# Designing a minibinder against a CdiI immunity protein domain

The target is a CdiI immunity protein domain-containing protein from Actinomycetes, and the sequence here may cover just one domain of it. The site is mostly helical, with a greasy patch near the N-terminus, an acidic patch beside a tyrosine, and a cluster of arginines.

The binder is a helical miniprotein of 89 residues, and each variant is compared with the parent sequence, meaning the best design so far. All structures and binding effects here are computed, and none has been tested experimentally.

Target sequence: MGVSSVALLDQWEQVIDFVEDSYHDNIDEYMYDLSVRDGIERRLARGAEPPWVAERLAELDARFRALLLPEPVRDDRPWWQAHIPAYAGADLAASLQVWYGVTVEVR

Starting binder: HHDDEERRREARAFVRRMFNQYAIMIELLGPDFNEDELRFMRESTRARLERRFGRDDHPELREFLERLFERAWEQFAREAREYLRRLAQ

Modelled complex:
């Protein structure tokens, strides 16, 4: 199963769009969606990607960081997993309360 | 009428994106990929389709979503189980 860098970046953008639109699924599904970003990180670690990949990723990451709370809820994971969205749909918000004891705005 | 067609198009795109993500997850898990992960992928995708695109008062849409899921799952699961067999060797 081969997945191109373009496909990974497009999937990452889709995840960000879901979060911007108040992510309507639960935390298990959210963590699975974040695995796209893990895949991109692994590709970059190989050091074989053209510069435009890192440039596009930086733009997408800036969008995602702006949706997250500044304080992490864990310290053993990359930043995209360690921080939670500042607002969410009801299912994700309920999961975050249960898992981390954090109340986020429901939108 | 227009809402139904748009919803069906969005559901097809969502399924395609989900199985692309699952391919990434299998790559990340590598030898840790197992039947429990595959079961989660199946159950989660069905639930998300119903939650995002289903309507209680629209049985024809529900049938569409079920057929859409089953067709896509059948193809994906065949490839994923082949990978599991190789890991078992």

## Binder helix 1 and the target's arginines

The first variant is M25Q/I26V/E27R/E37I. In the parent sequence, Met25 rests on target Tyr32 and Ser35, Ile26 touches target Met1, Glu27 forms salt bridges with target Arg42 and Arg46, and Glu37, on helix 2, hydrogen-bonds to target Tyr32. My guess from the modeling is that this set weakens binding a lot. No reliable complex emerges. Putting an arginine opposite arginines is the obvious suspect, but the swaps can't be judged separately.

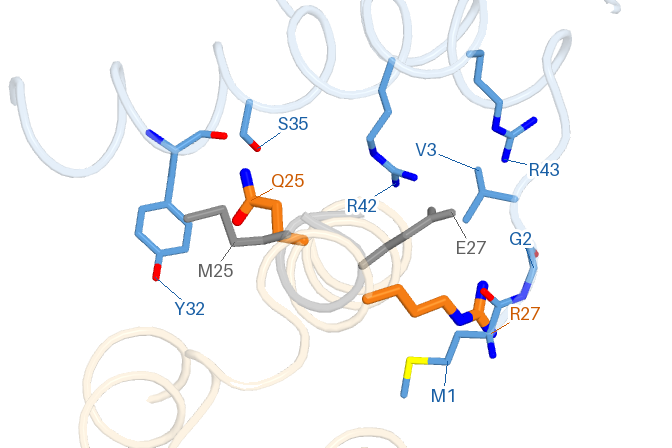
M25Q and E27R laid onto the parent's pose near target Tyr32, Ser35, Arg42 and Arg43, with old side chains gray, new ones orange and target residues blue. Only one of the repeated predictions is pictured each time, with dashes for its possible hydrogen bonds; a bond that most other predictions lack is treated as absent in the text.

L28F replaces a binder leucine lying against target Ser35, Asp38 and Arg42. What L28F does, basically, is reduce predicted binding. The ring's placement is uncertain, though a bigger, purely hydrophobic group may be a poor match for such polar neighbors.

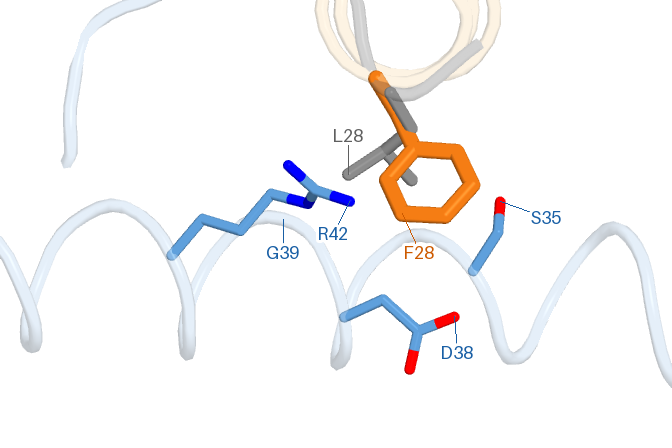
L28F beside target Ser35, Asp38, Gly39 and Arg42.

## Binder helix 2 and the acidic patch

R51I changes a binder arginine that forms salt bridges with target Asp25 and Glu29. Here's the takeaway for R51I: predicted binding deteriorates sharply. There is no trustworthy structure to inspect, but isoleucine is short and uncharged, so losing those ion pairs is the likely cost.

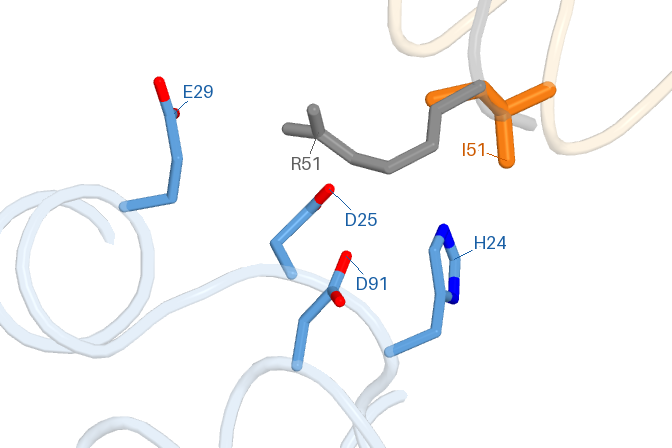
R51I near target Asp25 and Glu29.

A23E/M41A/R51K/E79L changes the same arginine, along with binder Ala23, which touches target Met1, binder Met41, which lies on target Tyr32, and binder Glu79, which grazes Met1 from helix 3. Going by the prediction, this variant probably binds much less strongly. Its docking is unresolved. Keeping a positive charge at position 51 isn't enough to protect this combination, although the damage could come from any of the swaps.

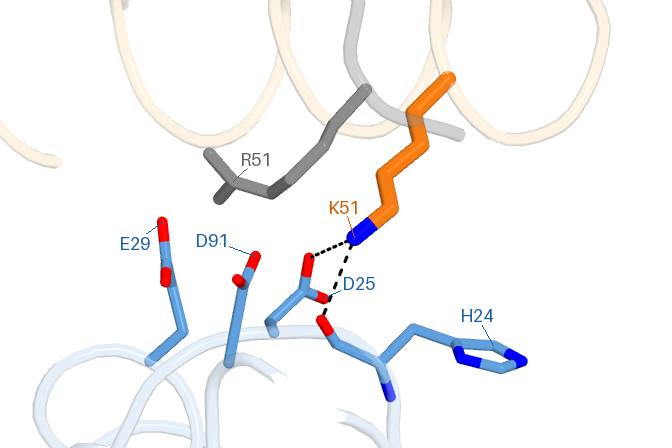
R51K near target His24, Asp25 and Glu29.

R48K stands alone. Binder Arg48 lies along target Asp25 and Glu29 and pairs its charge with Asp25 and Asp33. My guess, on the computed result, is that R48K weakens binding severely. The lysine's contacts can't be assigned, but since the charge is unchanged, I'd infer that geometry matters. Arginine reaches farther, and its flat guanidinium group can span neighboring carboxylates more easily than lysine's amine.

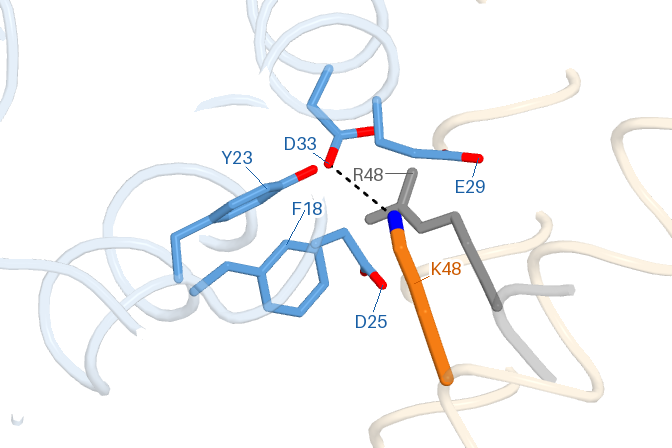
R48K among target Phe18, Asp25, Glu29 and Asp33.

## Across the face of both helices

Next is I24F/M25A/E27L/F40L. Binder Ile24 nestles against target Val3 and Leu8, binder Met25 and Phe40 both lean on target Tyr32, and binder Glu27 pairs with the target's arginines. What this set does, basically, is reduce modeled binding drastically. The model can't settle on an arrangement, so crowding at position 24, thinner packing around Tyr32 and the missing acid all remain possible causes.

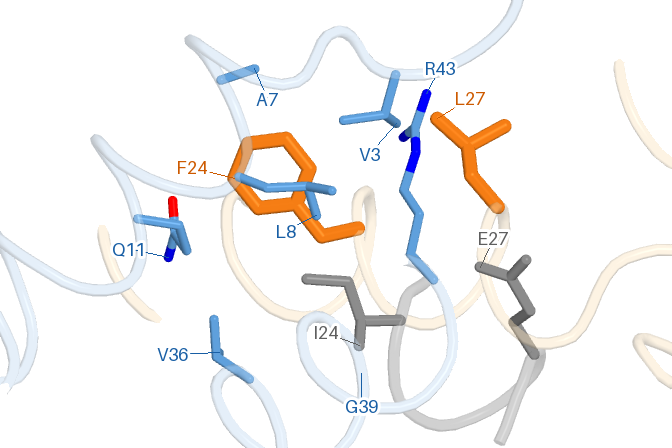
I24F and E27L near target Val3, Leu8, Val36 and Arg43.

L28E puts an acid in place of the binder leucine that meets target Ser35, Asp38 and Arg42. Here's the takeaway for L28E: expected binding deteriorates badly. Glutamate could in principle pair with Arg42, but no dependable pose supports that. Repulsion from Asp38, or the cost of partly burying a charge, may outweigh the attraction.

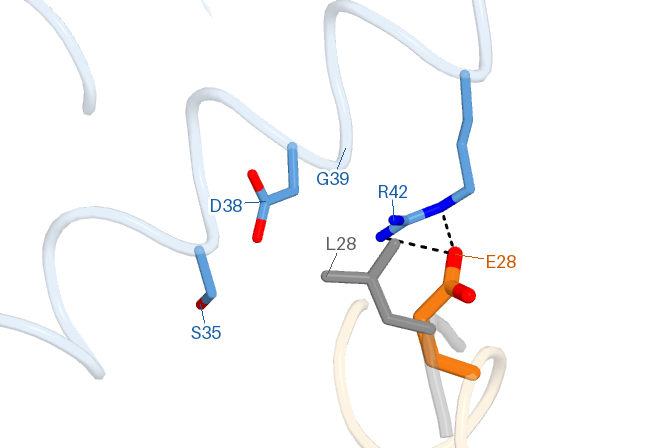
L28E beside target Ser35, Asp38 and Arg42.

F14R/M18E/F40Q/E79D reaches all three binder helices. Phe14 sits on target Phe18, Met18 brushes target Asp33, Phe40 covers target Asp28 and Tyr32, and Glu79 just reaches target Met1. This variant probably binds far less strongly, according to the model. Its contacts are unclear, but trading three hydrophobic side chains for polar ones could hurt both the interface and the binder's own fold.

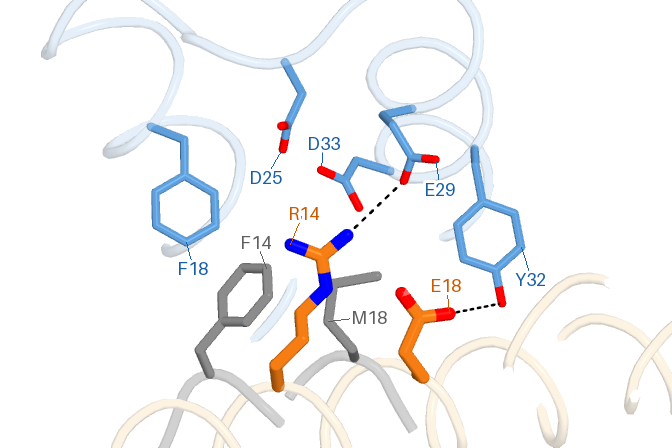
F14R and M18E near target Phe18, Glu29, Tyr32 and Asp33.

F40W enlarges the binder ring lying over target Asp28 and Tyr32. My guess from the prediction is that F40W weakens binding. The indole can't be placed with any certainty, and it may simply be too large for the space that phenylalanine occupies.

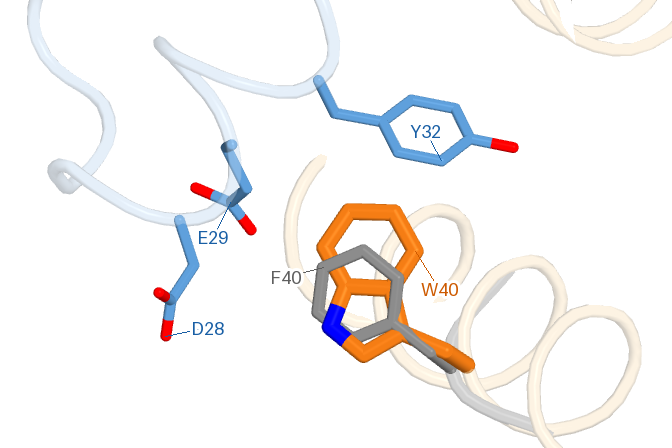
F40W beside target Asp28, Glu29 and Tyr32.

R52K shortens a binder arginine that rests on target Phe18 and forms a salt bridge with target Asp25. What R52K does, basically, is reduce computed binding. The resulting geometry is uncertain, but lysine lacks the flat group that lets arginine lie well against an aromatic ring, which may matter in this parent.

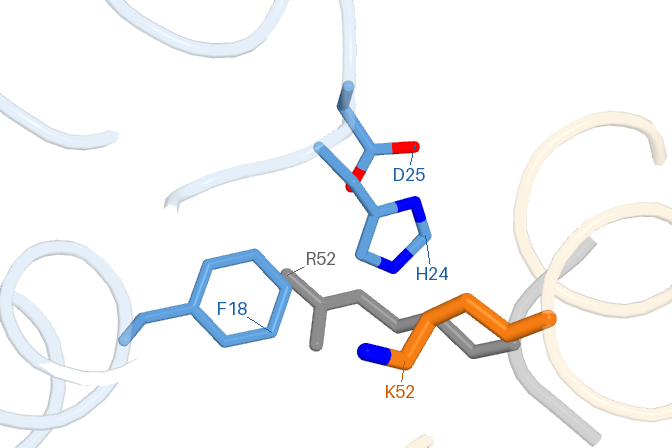
R52K near target Phe18, His24 and Asp25.

M25W replaces the binder methionine that contacts target Tyr32 and Ser35. Here's the takeaway for M25W: modeled binding deteriorates. Without a convincing complex, I can only suggest that a rigid indole fits here less easily than a flexible chain. The parent sequence is still the starting design.

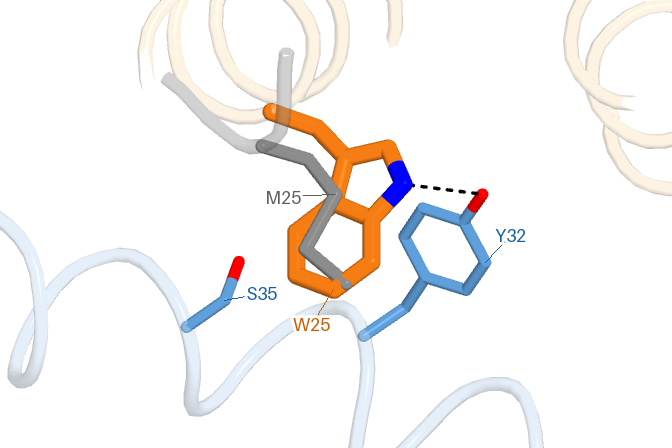
M25W beside target Tyr32 and Ser35.

## The middle of helix 1 and the target's N-terminal region

Now take A13N/N20F/Q21Y/R52K. Binder Ala13 has no lasting contact with the target, and binder Asn20 only skims target Gln11. Binder Gln21 hydrogen-bonds to target Asp33 and touches Val36, while binder Arg52 meets target Phe18 and Asp25. This variant probably binds more strongly, the model says, and all four swaps enter the parent sequence.

The new Phe20 settles against target Val3, Ala7, Leu8 and Gln11. Tyr21 hydrogen-bonds to target Gln11 and Asp33 and lies against Tyr32. Lys52 keeps the bridge to target Asp25, and Asn13 still has no steady partner. Elsewhere, binder Arg17, Glu27 and Arg48 gain salt bridges to target Asp33, Arg43 and Glu29, respectively, while binder Phe14, Tyr22 and Ile24 lose their respective contacts with target Phe18, Tyr32 and Val3.

The aromatics look like the best explanation, since one covers a largely nonpolar patch and the other combines packing with hydrogen bonds. This variant doesn't isolate either, though, and R52K, unfavorable by itself, may just be riding along.

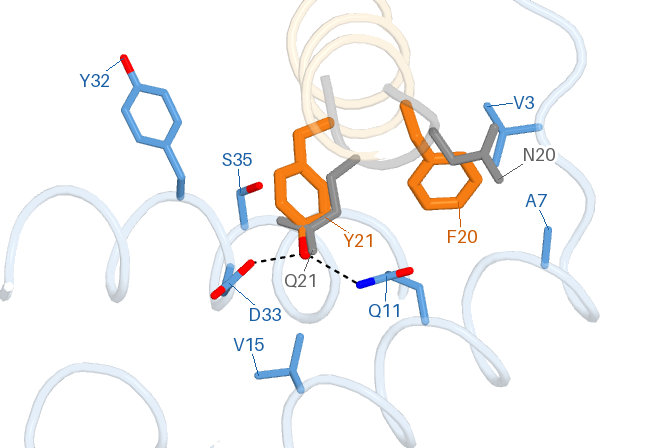
Q21Y and N20F among target Val3, Ala7, Gln11, Tyr32 and Asp33.

Y21Q restores glutamine in place of the binder tyrosine that engages target Gln11, Tyr32 and Asp33. My guess, given the calculation, is that Y21Q weakens binding greatly. The complex is no longer well defined. This single swap shows that the new parent depends on Tyr21 in the model, plausibly because its ring provides reach and packing that glutamine can't. It doesn't tell us how much Phe20 adds.

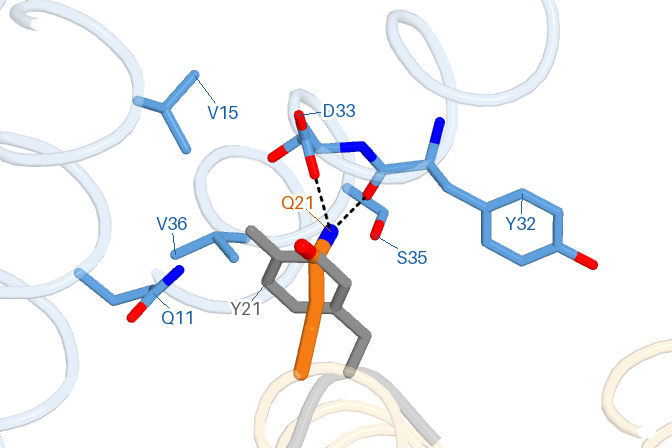
Y21Q near target Gln11, Tyr32, Asp33 and Val36.

With Tyr21 retained, the next variant is F14L/A23M/E79N/Y83G. Binder Phe14 now makes only glancing contact with target Glu29, while binder Ala23, Glu79 and Tyr83 gather around target Met1. What these swaps do, basically, is cut predicted binding steeply. I can't read new contacts from so uncertain a model. The pocket around Met1 may be disrupted, and glycine could also loosen helix 3.

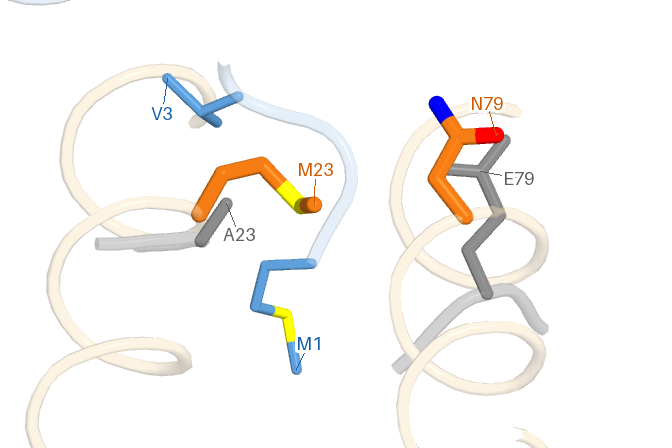
A23M and E79N beside target Met1 and Val3.

## Helix 1 opposite target Arg42 and Tyr32

L28H changes a binder leucine that, in this parent, rests against target Arg42. Here's the takeaway for L28H: predicted binding improves, and the swap is carried forward. His28 keeps that packing and adds a hydrogen bond to Arg42. Binder Arg16 also picks up a hydrogen bond to target Gln14, and binder Glu27 one to the backbone of target Gly2. Binder Lys52 now touches target Glu29, while binder Met25 leaves target Tyr32.

A neutral histidine can accept a hydrogen bond, which phenylalanine's ring does poorly, without bringing glutamate's charge near target Asp38. That would fit all three swaps here, with the caveat that the other two were made in an earlier parent.

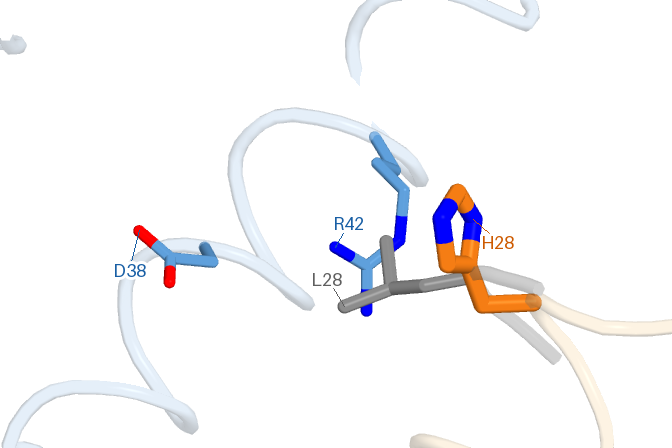
L28H beside target Asp38 and Arg42.

M18I replaces a binder methionine that by now lies against target Tyr32. The M18I variant probably binds much more strongly, judging by the model, and it becomes the parent sequence. Ile18 itself makes no consistent contact with the target. Instead, binder Phe14 gains packing against target Glu29, and binder Glu27 and Arg51 gain salt bridges to target Arg46 and Asp25, respectively. The recently added Gly2 hydrogen bond and the Lys52 contact with Glu29 disappear.

The residue's own contacts don't explain the gain. Perhaps the shorter, branched side chain changes how the binder's helices pack, letting the surrounding residues seat better.

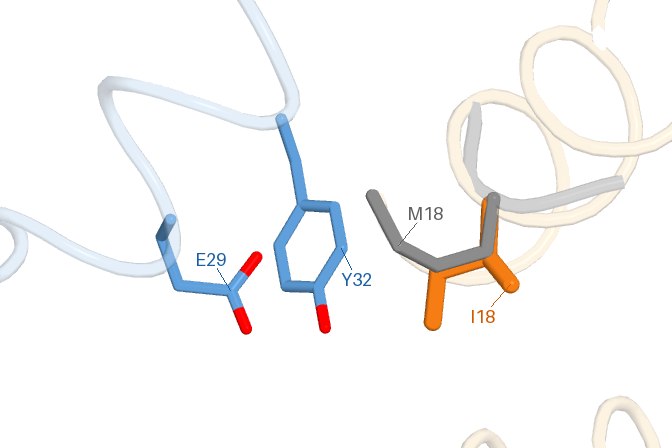
M18I near target Glu29 and Tyr32.

## The interface as a whole

The best design overall carries A13N/M18I/N20F/Q21Y/L28H/R52K. It is predicted to bind far better than the starting binder, and its interface is modeled with confidence.

Final binder: HHDDEERRREARNFVRRIFFYYAIMIEHLGPDFNEDELRFMRESTRARLERKFGRDDHPELREFLERLFERAWEQFAREAREYLRRLAQ

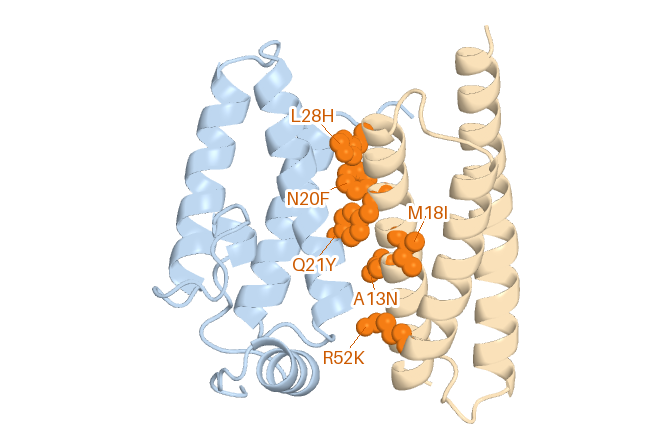
The final complex, with the target pale blue, the binder pale orange and side chains that differ from the start as orange spheres.

The predictions favor a binder that matches each patch of this target in turn. At the center, that means tyrosine at binder position 21, linking target Gln11, Tyr32 and Asp33. The target's N-terminal region takes hydrophobic cover, with binder Phe20 and Ile24 on Val3 and Leu8, and binder Ala23, Ile26 and Phe76 around Met1, although none of those positions is tested alone.

Opposite target Asp25, Glu29 and Asp33, the models favor positive charge. The evidence is clearest for binder Arg48, where even lysine falls short, and Arg51, with Arg17 and Lys52 supplying further salt bridges. Opposite the target's arginines, they favor an acid at binder position 27 and a compact hydrogen-bonding ring, histidine, at 28. At position 18, isoleucine is preferred to methionine despite having no steady target contact.

The predictions argue against trading away the arginines at binder positions 48 and 51, putting tryptophan at 25 or 40, using phenylalanine or glutamate at 28, and returning Tyr21 to glutamine.